Target, a putative NAD(P)H nitroreductase from Polynucleobacter: MDQFAEQLIHGRTHISPKRLGSPEPSTSQKETILLAANAAPDHGRMVPWRFIEIQESSRSALGEVFRQCLLDRDQAATSIQQQEALDKASRGPLLLLAVANYKDSNEDISKQEKLISLGCAIQNILLTAYAFGFGSGLSSGRALQSDRVRSLFKLTNDEEPICFITIGTVLKNKPGRIRPSLSEYHSIF

Starting nanobody binder, numbered sequentially along its chain: ELQLVESGGGLVQAGGSLTVSCAASGSYDELGIMGWSRQAPGKERELVAEITFQGQAKYADTVKGRFTISRDNAKNTLYLQMNSLKPEDTAMYYCAALAISTSRGAITLYWGQGTQVTVSG

Co-folded model of the target and the binder:
């Protein structure tokens, strides 16, 4: 069996942002990784998504938004909890925000199809990063649902922030998780 | 498109050392993970070692501590230093590489023709 080829799909796993460090993908590698998104299925060829790269100089502003979002839902949050919120914005060397764009010149195409397209685009990014030998992980959180995040990234009314993508060099591997058997998700009609 | 050419194979006595190398040439955009696999007569091809673009290596248990994989990204050349060789290491050694298309995001696995390593007792 060709174990080298199988590892592209089965060897890629979620790596938490804390376990991703320098170096990040080079400029040309990053372009190649982001271009993989355009191979996603895209009904109507609308490109119903985009990716915002968050520069190092912007990490403190993002962290402050995370801290403010924490205080919005828990005004009693401790200094330690607030510092943890700030720290989340600084994790990992390459940070992207995945944004769904629901603006539709063809109303026959549902939000569900657009989100499926975004999911495929994200997975292509993750697989391409892995092919270079980088690790990656998706992260989300209640802050993504806030007006503060929408304002920070100047998102339009048709846009929704879906998740963060962190890409970098794996600092420490963990054992893979047990994956479901085929019978758990395949049946015949 | 991408061509991988191995060299450095040969006959060596048990306990000896040998370095095999693999030169990548031809038309390709970028190289990702590279590695070595081997196939002994009557056996399936097995992964020996792989190395990321960043230089992080992984090894099969059967070769850990004896083999060292490395790559020179400027020359697009892959190396395998084999020490403390055993007759069980006798095999055809194949270079493998993932080529990554910058225009389509396509990822293609390429193999070399192989180089024979024979370890005599």
């Amino acid at each position: 069996m060709d174990q080298f080829a199988e590892q592209l799909i089965h060897g890629r796993t979620h790596i938490s942002p804390k376990r991703l460090g320098s170096p990040e993908p080079s400029t040309s590698q990053k372009e190649t990784i982001l271009l993989a998104a355009n191979a996603a299925p895209d009904h109507g060829r609308m490109v119903p998504w985009r990716f915002i790269e968050i520069q190092e100089s912007s990490r403190s502003a993002l962290g402050e938004v995370f801290r403010q979002c924490l205080l919005d839902r828990d005004q009693a949050a401790t200094s330690i909890q607030q510092q943890e919120a700030l720290d989340k914005a600084s994790r990992g060397p390459l940070l992207l925000l995945a944004v769904a764009n629901y603006k539709d010149s063809n109303e026959d195409i549902s939000k569900q199809e657009k989100l499926i397209s975004l999911g495929c685009a994200i997975q292509n990014i993750l697989l391409t990063a892995y092919a270079f030998g980088f690790g990656s992980g998706l992260s989300s959180g209640r802050a993504l649902q806030s007006d503060r995040v929408r304002s920070l990234f100047k998102l339009t009314n048709d846009e929704e922030p879906i998740c963060f993508i962190t890409i970098g060099t794996v600092l420490k591997n963990k054992p893979g998780r047990i994956r479901p058997s085929l019978s758990e998700y395949h049946s015949i009609f | 498109e991408l061509q991988l050419v191995e060299s450095g194979g040969g006959l060596v006595q048990a306990g000896g050392s040998l370095t095999v190398s693999c030169a990548a040439s031809g038309s390709y955009d970028e190289l990702g993970i590279m590695g070595w696999s081997r196939q002994a007569p009557g056996k399936e091809r097995e992964l020996v070692a792989e190395i990321t673009f960043q230089g992080q290596a992984k090894y099969a248990d059967t070769v850990k501590g004896r083999f060292t994989i490395s790559r020179d990204n400027a020359k697009n050349t892959l190396y395998l230093q084999m020490n403390s060789l055993k007759p069980e290491d006798t095999a055809m050694y194949y270079c493998a590489a993932l080529a990554i298309s910058t225009s389509r995001g396509a990822i293609t696995l390429y193999w070399g023709q192989g180089t024979q390593v024979t370890v005599s007792g």

All structures and binding changes here are computed predictions, unconfirmed by measurement.

## Round 1: G32F

Q: The binder's G32, in CDR1, grazes target A131 and F132. Is the G32F version predicted to bind better than the starting design, the first reference?

A: No, it is predicted to bind far worse and is set aside. It has no reliably modelled binding position. Probably a ring cannot fit where glycine lies so close to the target.

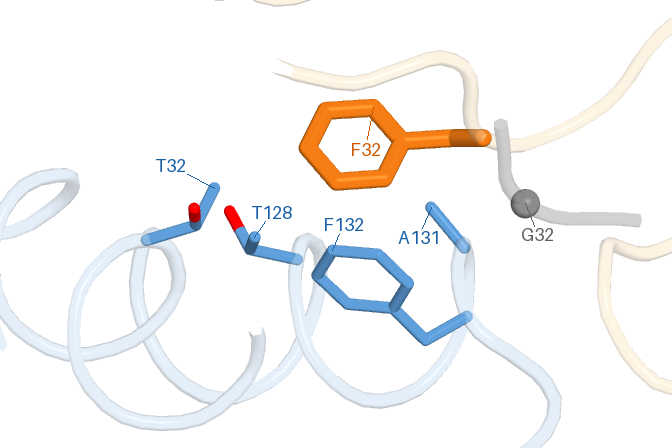
G32F near target T32, T128, A131 and F132, with the old residue gray, the new one orange and the target's residues blue. Dashes in these pictures mark polar contacts in a single prediction; only those that persist from model to model count as bonds in the text.

## Round 2: G105K

Q: The binder's G105, in CDR3, lightly touches target A36 and T128. Does G105K leave predicted binding increased, decreased or unchanged?

A: Decreased, so the reference stays. The new contacts are uncertain, but a long, charged side chain may be hard to accommodate against the target's helices.

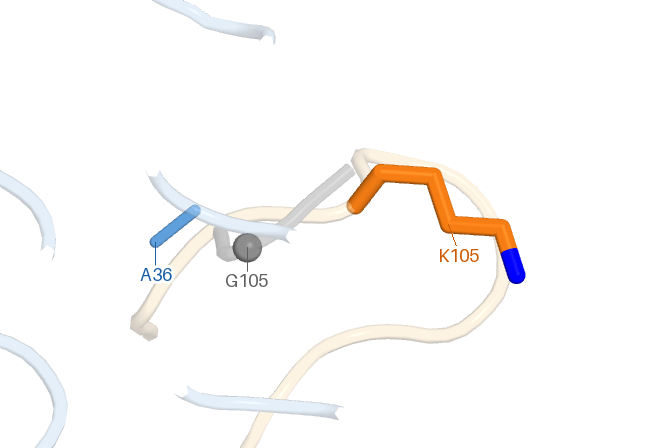
G105K beside target A36, with the variant laid onto the reference's pose.

## Round 3: Q54A

Q: The binder's Q54, in CDR2, rests against target F134. Would dropping Q54A mean missing a better binder?

A: No, drop it; predicted binding declines. The complex cannot be modelled with confidence, though alanine is plausibly too short to cover the target's F134 ring.

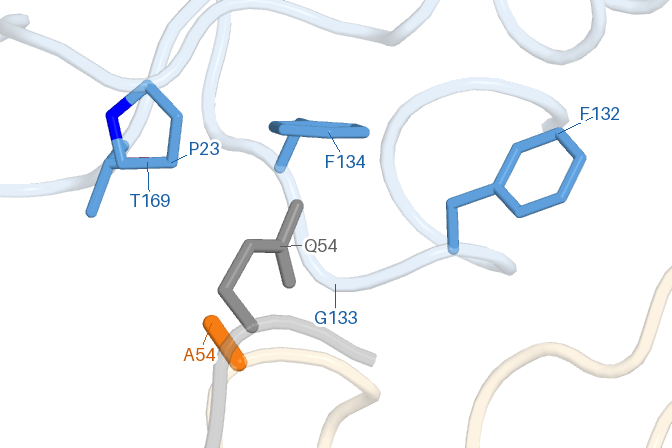
Q54A near target P23, F134 and T169.

## Round 4: Q54V

Q: Q54V gives the binder a branched, nonpolar side chain in place of the glutamine against target F134. What is it likely to do to binding?

A: Likely nothing: the predictions are about level, and Q54 stays. Valine keeps the contact with target F134 and adds P23, suggesting that a medium-sized nonpolar group can stand in for glutamine here.

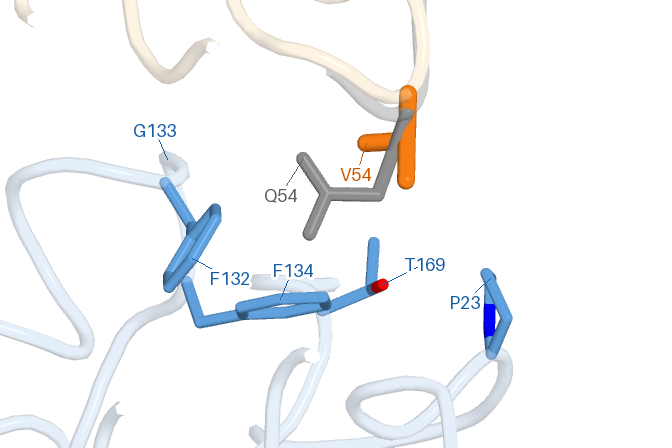
Q54V near target P23, F134 and T169.

## Round 5: L98M

Q: The binder's L98, in CDR3, lies against target F4 and A131. Is L98M a favourable change?

A: No, it is predicted to be unfavourable, and L98 stays. No dependable binding position emerges. Methionine is also hydrophobic, so leucine's branched, less flexible shape may be what suits this patch.

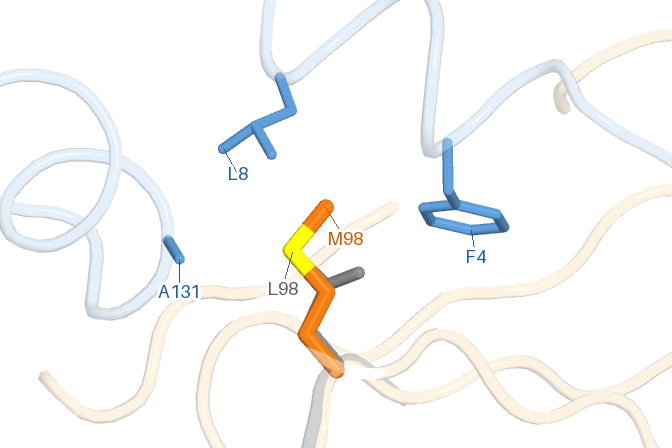
L98M near target F4, L8 and A131.

## Round 6: Q54F

Q: Q54F swaps the binder's glutamine beside target F134 for an aromatic ring. Good or bad for binding?

A: Bad, by prediction, so the reference holds. The variant's placement is unclear. With alanine worse and valine level, this site seems to prefer an intermediate size.

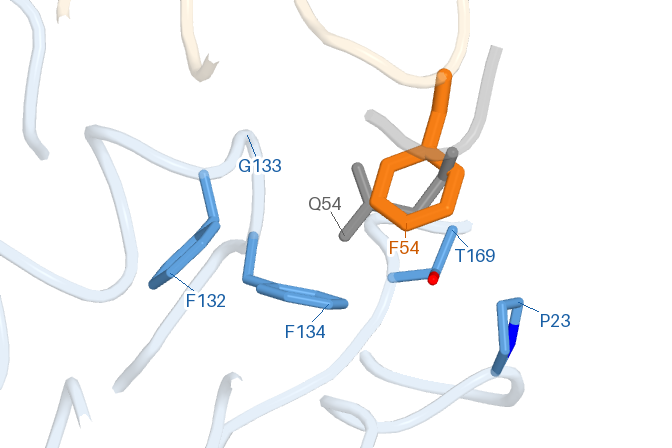
Q54F near target P23, F134 and T169.

## Round 7: G35K and I100L

Q: The binder's G35, in CDR1, brushes target F4, while its I100, in CDR3, sits against target T32, A131 and F132. Does G35K with I100L make a better binder than the reference?

A: No, a far poorer one is predicted, and neither edit is kept. The contacts are unresolved. Forcing a charged lysine against target F4 could be costly, but so could reshaping the binder's position 100, and the pair does not separate the two.

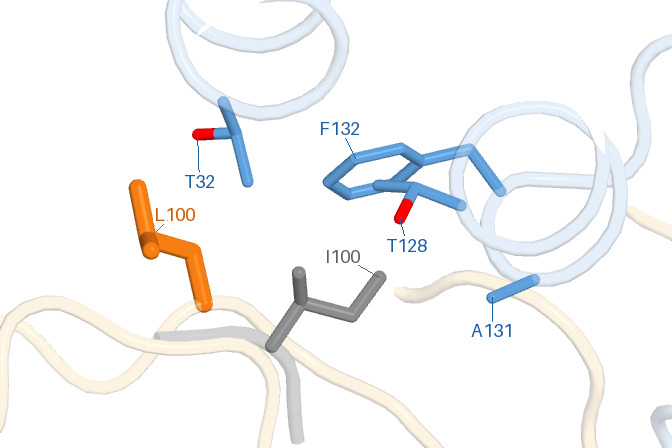
I100L near target T32, T128, A131 and F132.

## Round 8: I33R

Q: The binder's I33, in CDR1, contacts target F4, A131 and G133, with a backbone-to-backbone hydrogen bond to A131. Does I33R increase predicted binding, decrease it or leave it unchanged?

A: Predicted binding increases greatly, and this variant becomes the reference. Arginine keeps the backbone bond and the target G133 contact. It gives up target F4, instead lying against Y130 and hydrogen-bonding to that residue's backbone. Carbonyls at the end of a helix often lack partners, which probably suits arginine's long, positively charged donor.

Elsewhere, binder Q54 gains a hydrogen bond to target T169, and the binder's G105 backbone gains one to target T128. Binder E30 shifts its hydrogen bond from target T32 to S28 while losing its packing on S28, and binder T102 leaves target T32.

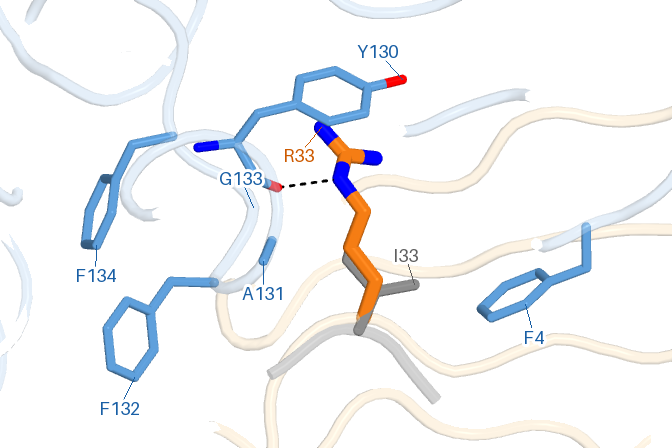
I33R near target F4, Y130, A131 and G133.

## Round 9: G105W and L109Y

Q: In the binder's CDR3, the G105 backbone bonds to target T128, and L109 covers target F4 and A5. Would discarding G105W with L109Y mean missing a better binder?

A: No, discard the pair; predicted binding falls steeply. No trustworthy complex results. Both edits add bulk where the chains already meet, so either might crowd the interface.

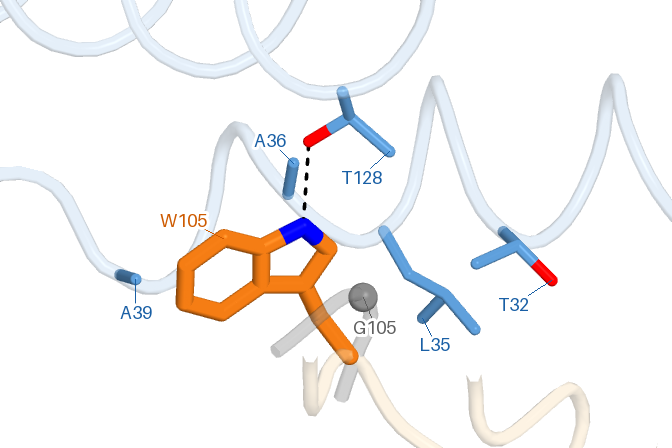
G105W near target L35, A36, A39 and T128.

## Round 10: E50V and F53Y

Q: In the binder's CDR2, E50 only skims target F4 and Q7, and F53 skims target Q29 and F132. What are E50V and F53Y together likely to do to binding?

A: They are predicted to diminish it greatly, and neither is kept. Valine meets target F4, and tyrosine's backbone bonds to that of target F132. However, binder Q54 and G105 lose their hydrogen bonds to target T169 and T128, and binder I100 leaves target T32. These losses may outweigh the local gains, though neither edit can be singled out.

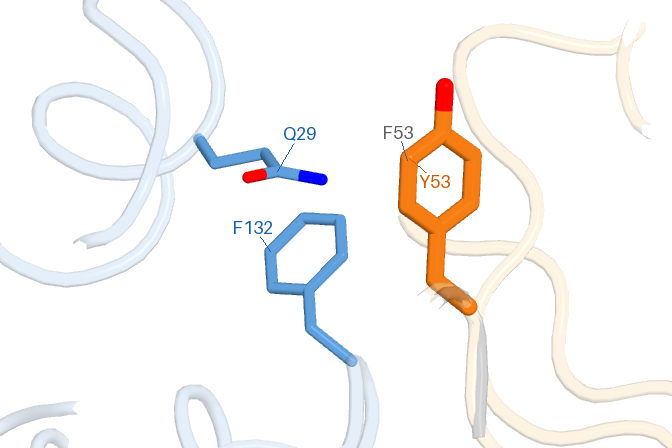
F53Y near target Q29 and F132.

## Round 11: E30L

Q: The binder's E30, in CDR1, hydrogen-bonds to target S28 and leans on F132. Is E30L favourable?

A: Yes, it is predicted to be favourable and joins the reference. Leucine nestles against target S28, Q29 and F132, although binder G105 loses its bond to target T128. A nonpolar side chain probably suits the target's F132 ring better than a carboxylate, which is costly to remove from water.

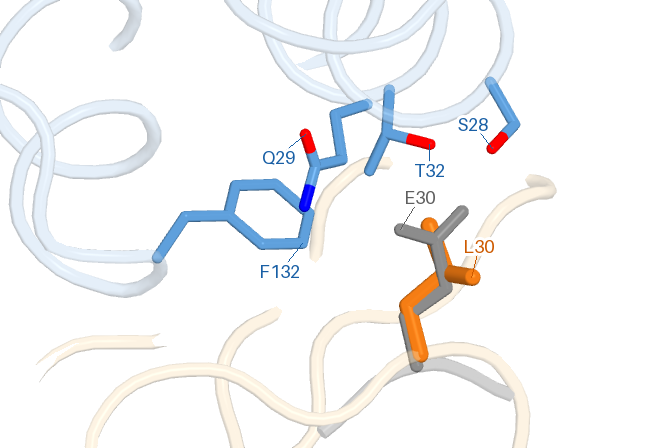
E30L near target S28, Q29, T32 and F132.

## Round 12: R33I and Q54A

Q: The binder's R33 contacts target Y130, A131 and G133, bonding to the backbones of the first two. Its Q54 touches target F134 and bonds to T169 and the G133 backbone. Good or bad for binding: R33I with Q54A?

A: Very bad in the prediction, so the reference stands. The binder cannot be placed reliably. Both edits remove side-chain hydrogen bonds, and rounds 3 and 8 suggest that each contributes.

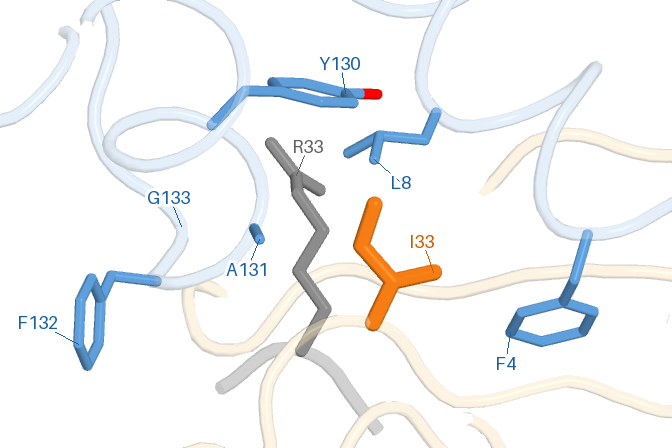
R33I near target F4, Y130, A131 and G133.

## Round 13: E50Y

Q: The binder's E50 now rests against target F4. Is the E50Y version a better binder than the reference?

A: No, it is predicted to be far poorer, and E50 stays. Tyrosine still touches target F4, but binder Q54 loses its bonds to target G133 and T169. The larger side chain may nudge CDR2 out of alignment.

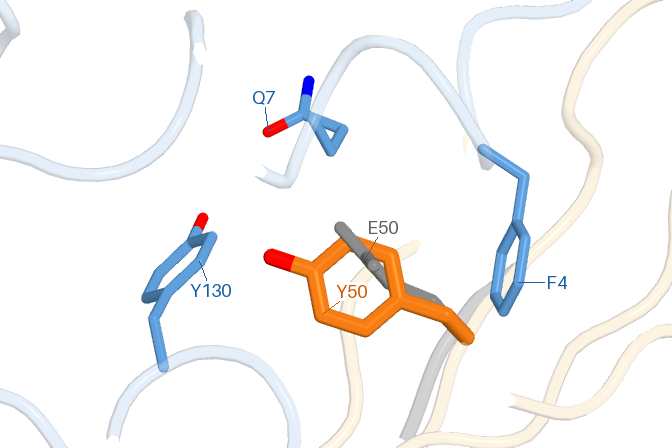
E50Y near target F4, Q7 and Y130.

## Round 14: A96L

Q: The binder's A96, in CDR3, also touches target F4. Is predicted binding increased, decreased or unchanged with A96L?

A: Decreased, so A96 stays. Leucine still meets target F4, but target D2 loses a hydrogen bond from binder S37 and a contact with binder R45. The extra bulk plausibly pushes the target's N-terminal end away from the framework.

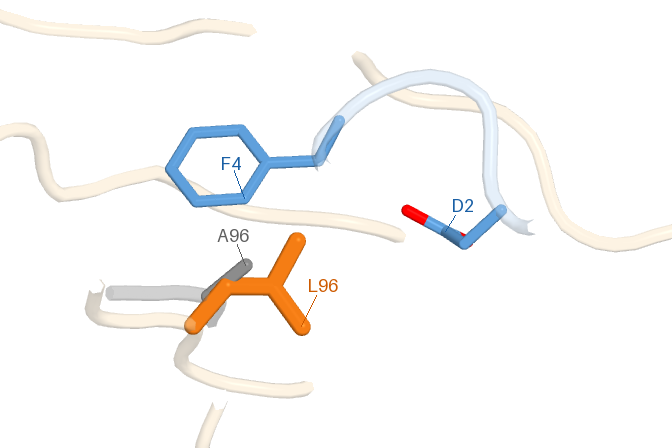
A96L near target D2 and F4.

## Round 15: R33I and S103V

Q: The binder's R33 engages target Y130, A131 and G133, while its S103, in CDR3, hardly reaches target L35. Would leaving out R33I with S103V mean missing a better binder?

A: No, leave them out; computed binding drops sharply. There is no convincing model of the complex. Given round 8, losing arginine's bond to target Y130 is the likelier cause, but the effect of S103V alone is unknown.

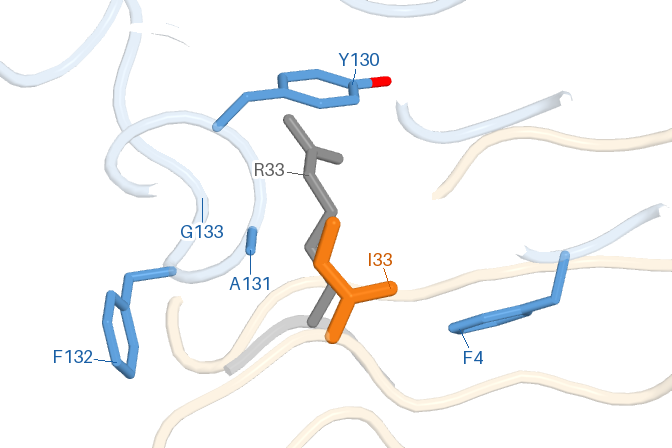
R33I near target F4, Y130, A131 and G133.

## Round 16: I100W

Q: The binder's I100 fits among target T32, A131 and F132. What is I100W likely to do to binding?

A: It is expected to weaken binding greatly, and I100 stays. The new contacts cannot be assigned, but tryptophan is probably too large for this space between target helices.

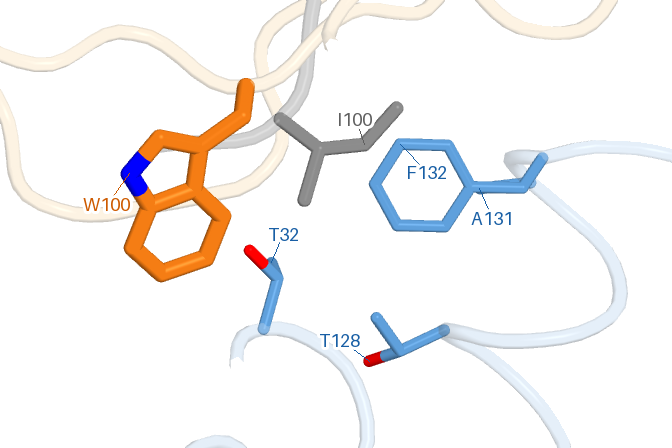
I100W near target T32, T128, A131 and F132.

## Round 17: I100V and S101D

Q: The binder's I100 contacts target T32, A131 and F132, and its neighbour S101 just reaches target T32. Is I100V with S101D favourable?

A: No, the pair is predicted to be strongly unfavourable and is not kept. Valine retains target T32 and F132 but loses A131, and aspartate finds no lasting partner. Hydrogen bonds from binder S37 to target D2, and from binder Q54 to target G133 and T169, also disappear. Looser packing, the added charge or both could be responsible.

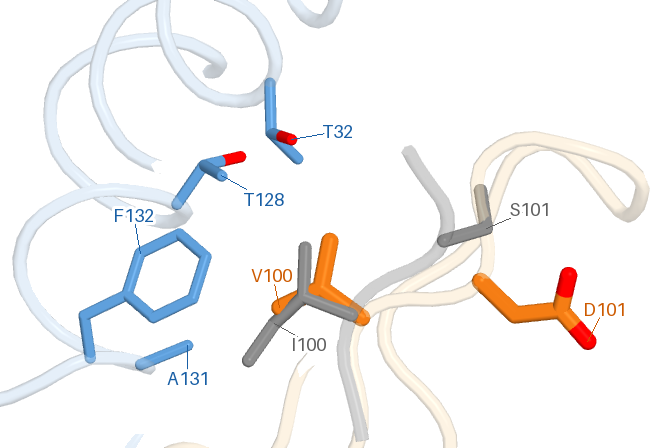
I100V and S101D near target T32, T128, A131 and F132.

## Round 18: F53P and R104T

Q: The binder's F53 lies against target Q29 and shares a backbone hydrogen bond with target F132. Its R104, in CDR3, grazes target L35 and A36. Good or bad for binding: F53P with R104T?

A: Good, by prediction, and both edits enter the reference. Proline sits against target F132 without the backbone bond, while threonine stays at the fringe of target L35 and A36. Binder Q54 trades its bonds to target G133 and T169 for one to the F132 backbone, and binder G105 regains its bond to target T128. Proline may stiffen CDR2 in a useful shape, but neither edit is tested alone.

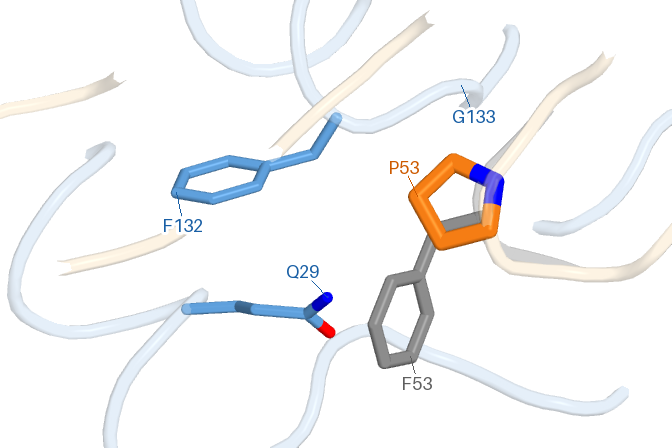
F53P near target Q29, F132 and G133.

## The best design

The best design carries E30L, I33R, F53P and R104T. It is predicted to bind far better than the start, with a confidently modelled interface.

Its sequence: ELQLVESGGGLVQAGGSLTVSCAASGSYDLLGRMGWSRQAPGKERELVAEITPQGQAKYADTVKGRFTISRDNAKNTLYLQMNSLKPEDTAMYYCAALAISTSTGAITLYWGQGTQVTVSG

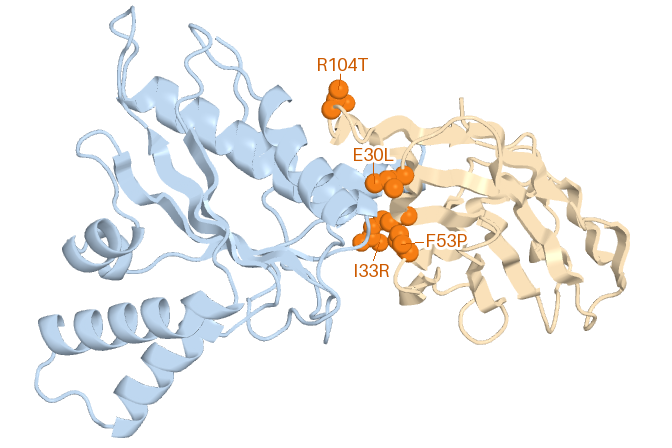
The whole final complex, with the target pale blue, the binder pale orange and the side chains that differ from the start as orange spheres.

## What this target wants

The predictions favour a binder that grips the helix end and loop at target Y130 to F134. The clearest gain comes from arginine at binder position 33, which reaches the target's Y130 backbone. Nonpolar binder residues L30, P53 and I100 surround target F132, although proline's benefit is seen only alongside R104T. Binder position 54 suits a medium-sized side chain against target F134, with valine matching glutamine in the starting design.

A second patch centres on target F4, enclosed by binder L47, E50, A96, L98 and L109. Here the predictions favour keeping a small alanine at 96, a branched leucine at 98 and glutamate over tyrosine at 50.

They disfavour large side chains at binder G32 and G105, and extra bulk at 50, 54, 96 and 100. An edit that keeps its own contact can still lower predicted binding, apparently by disturbing hydrogen bonds elsewhere in the interface.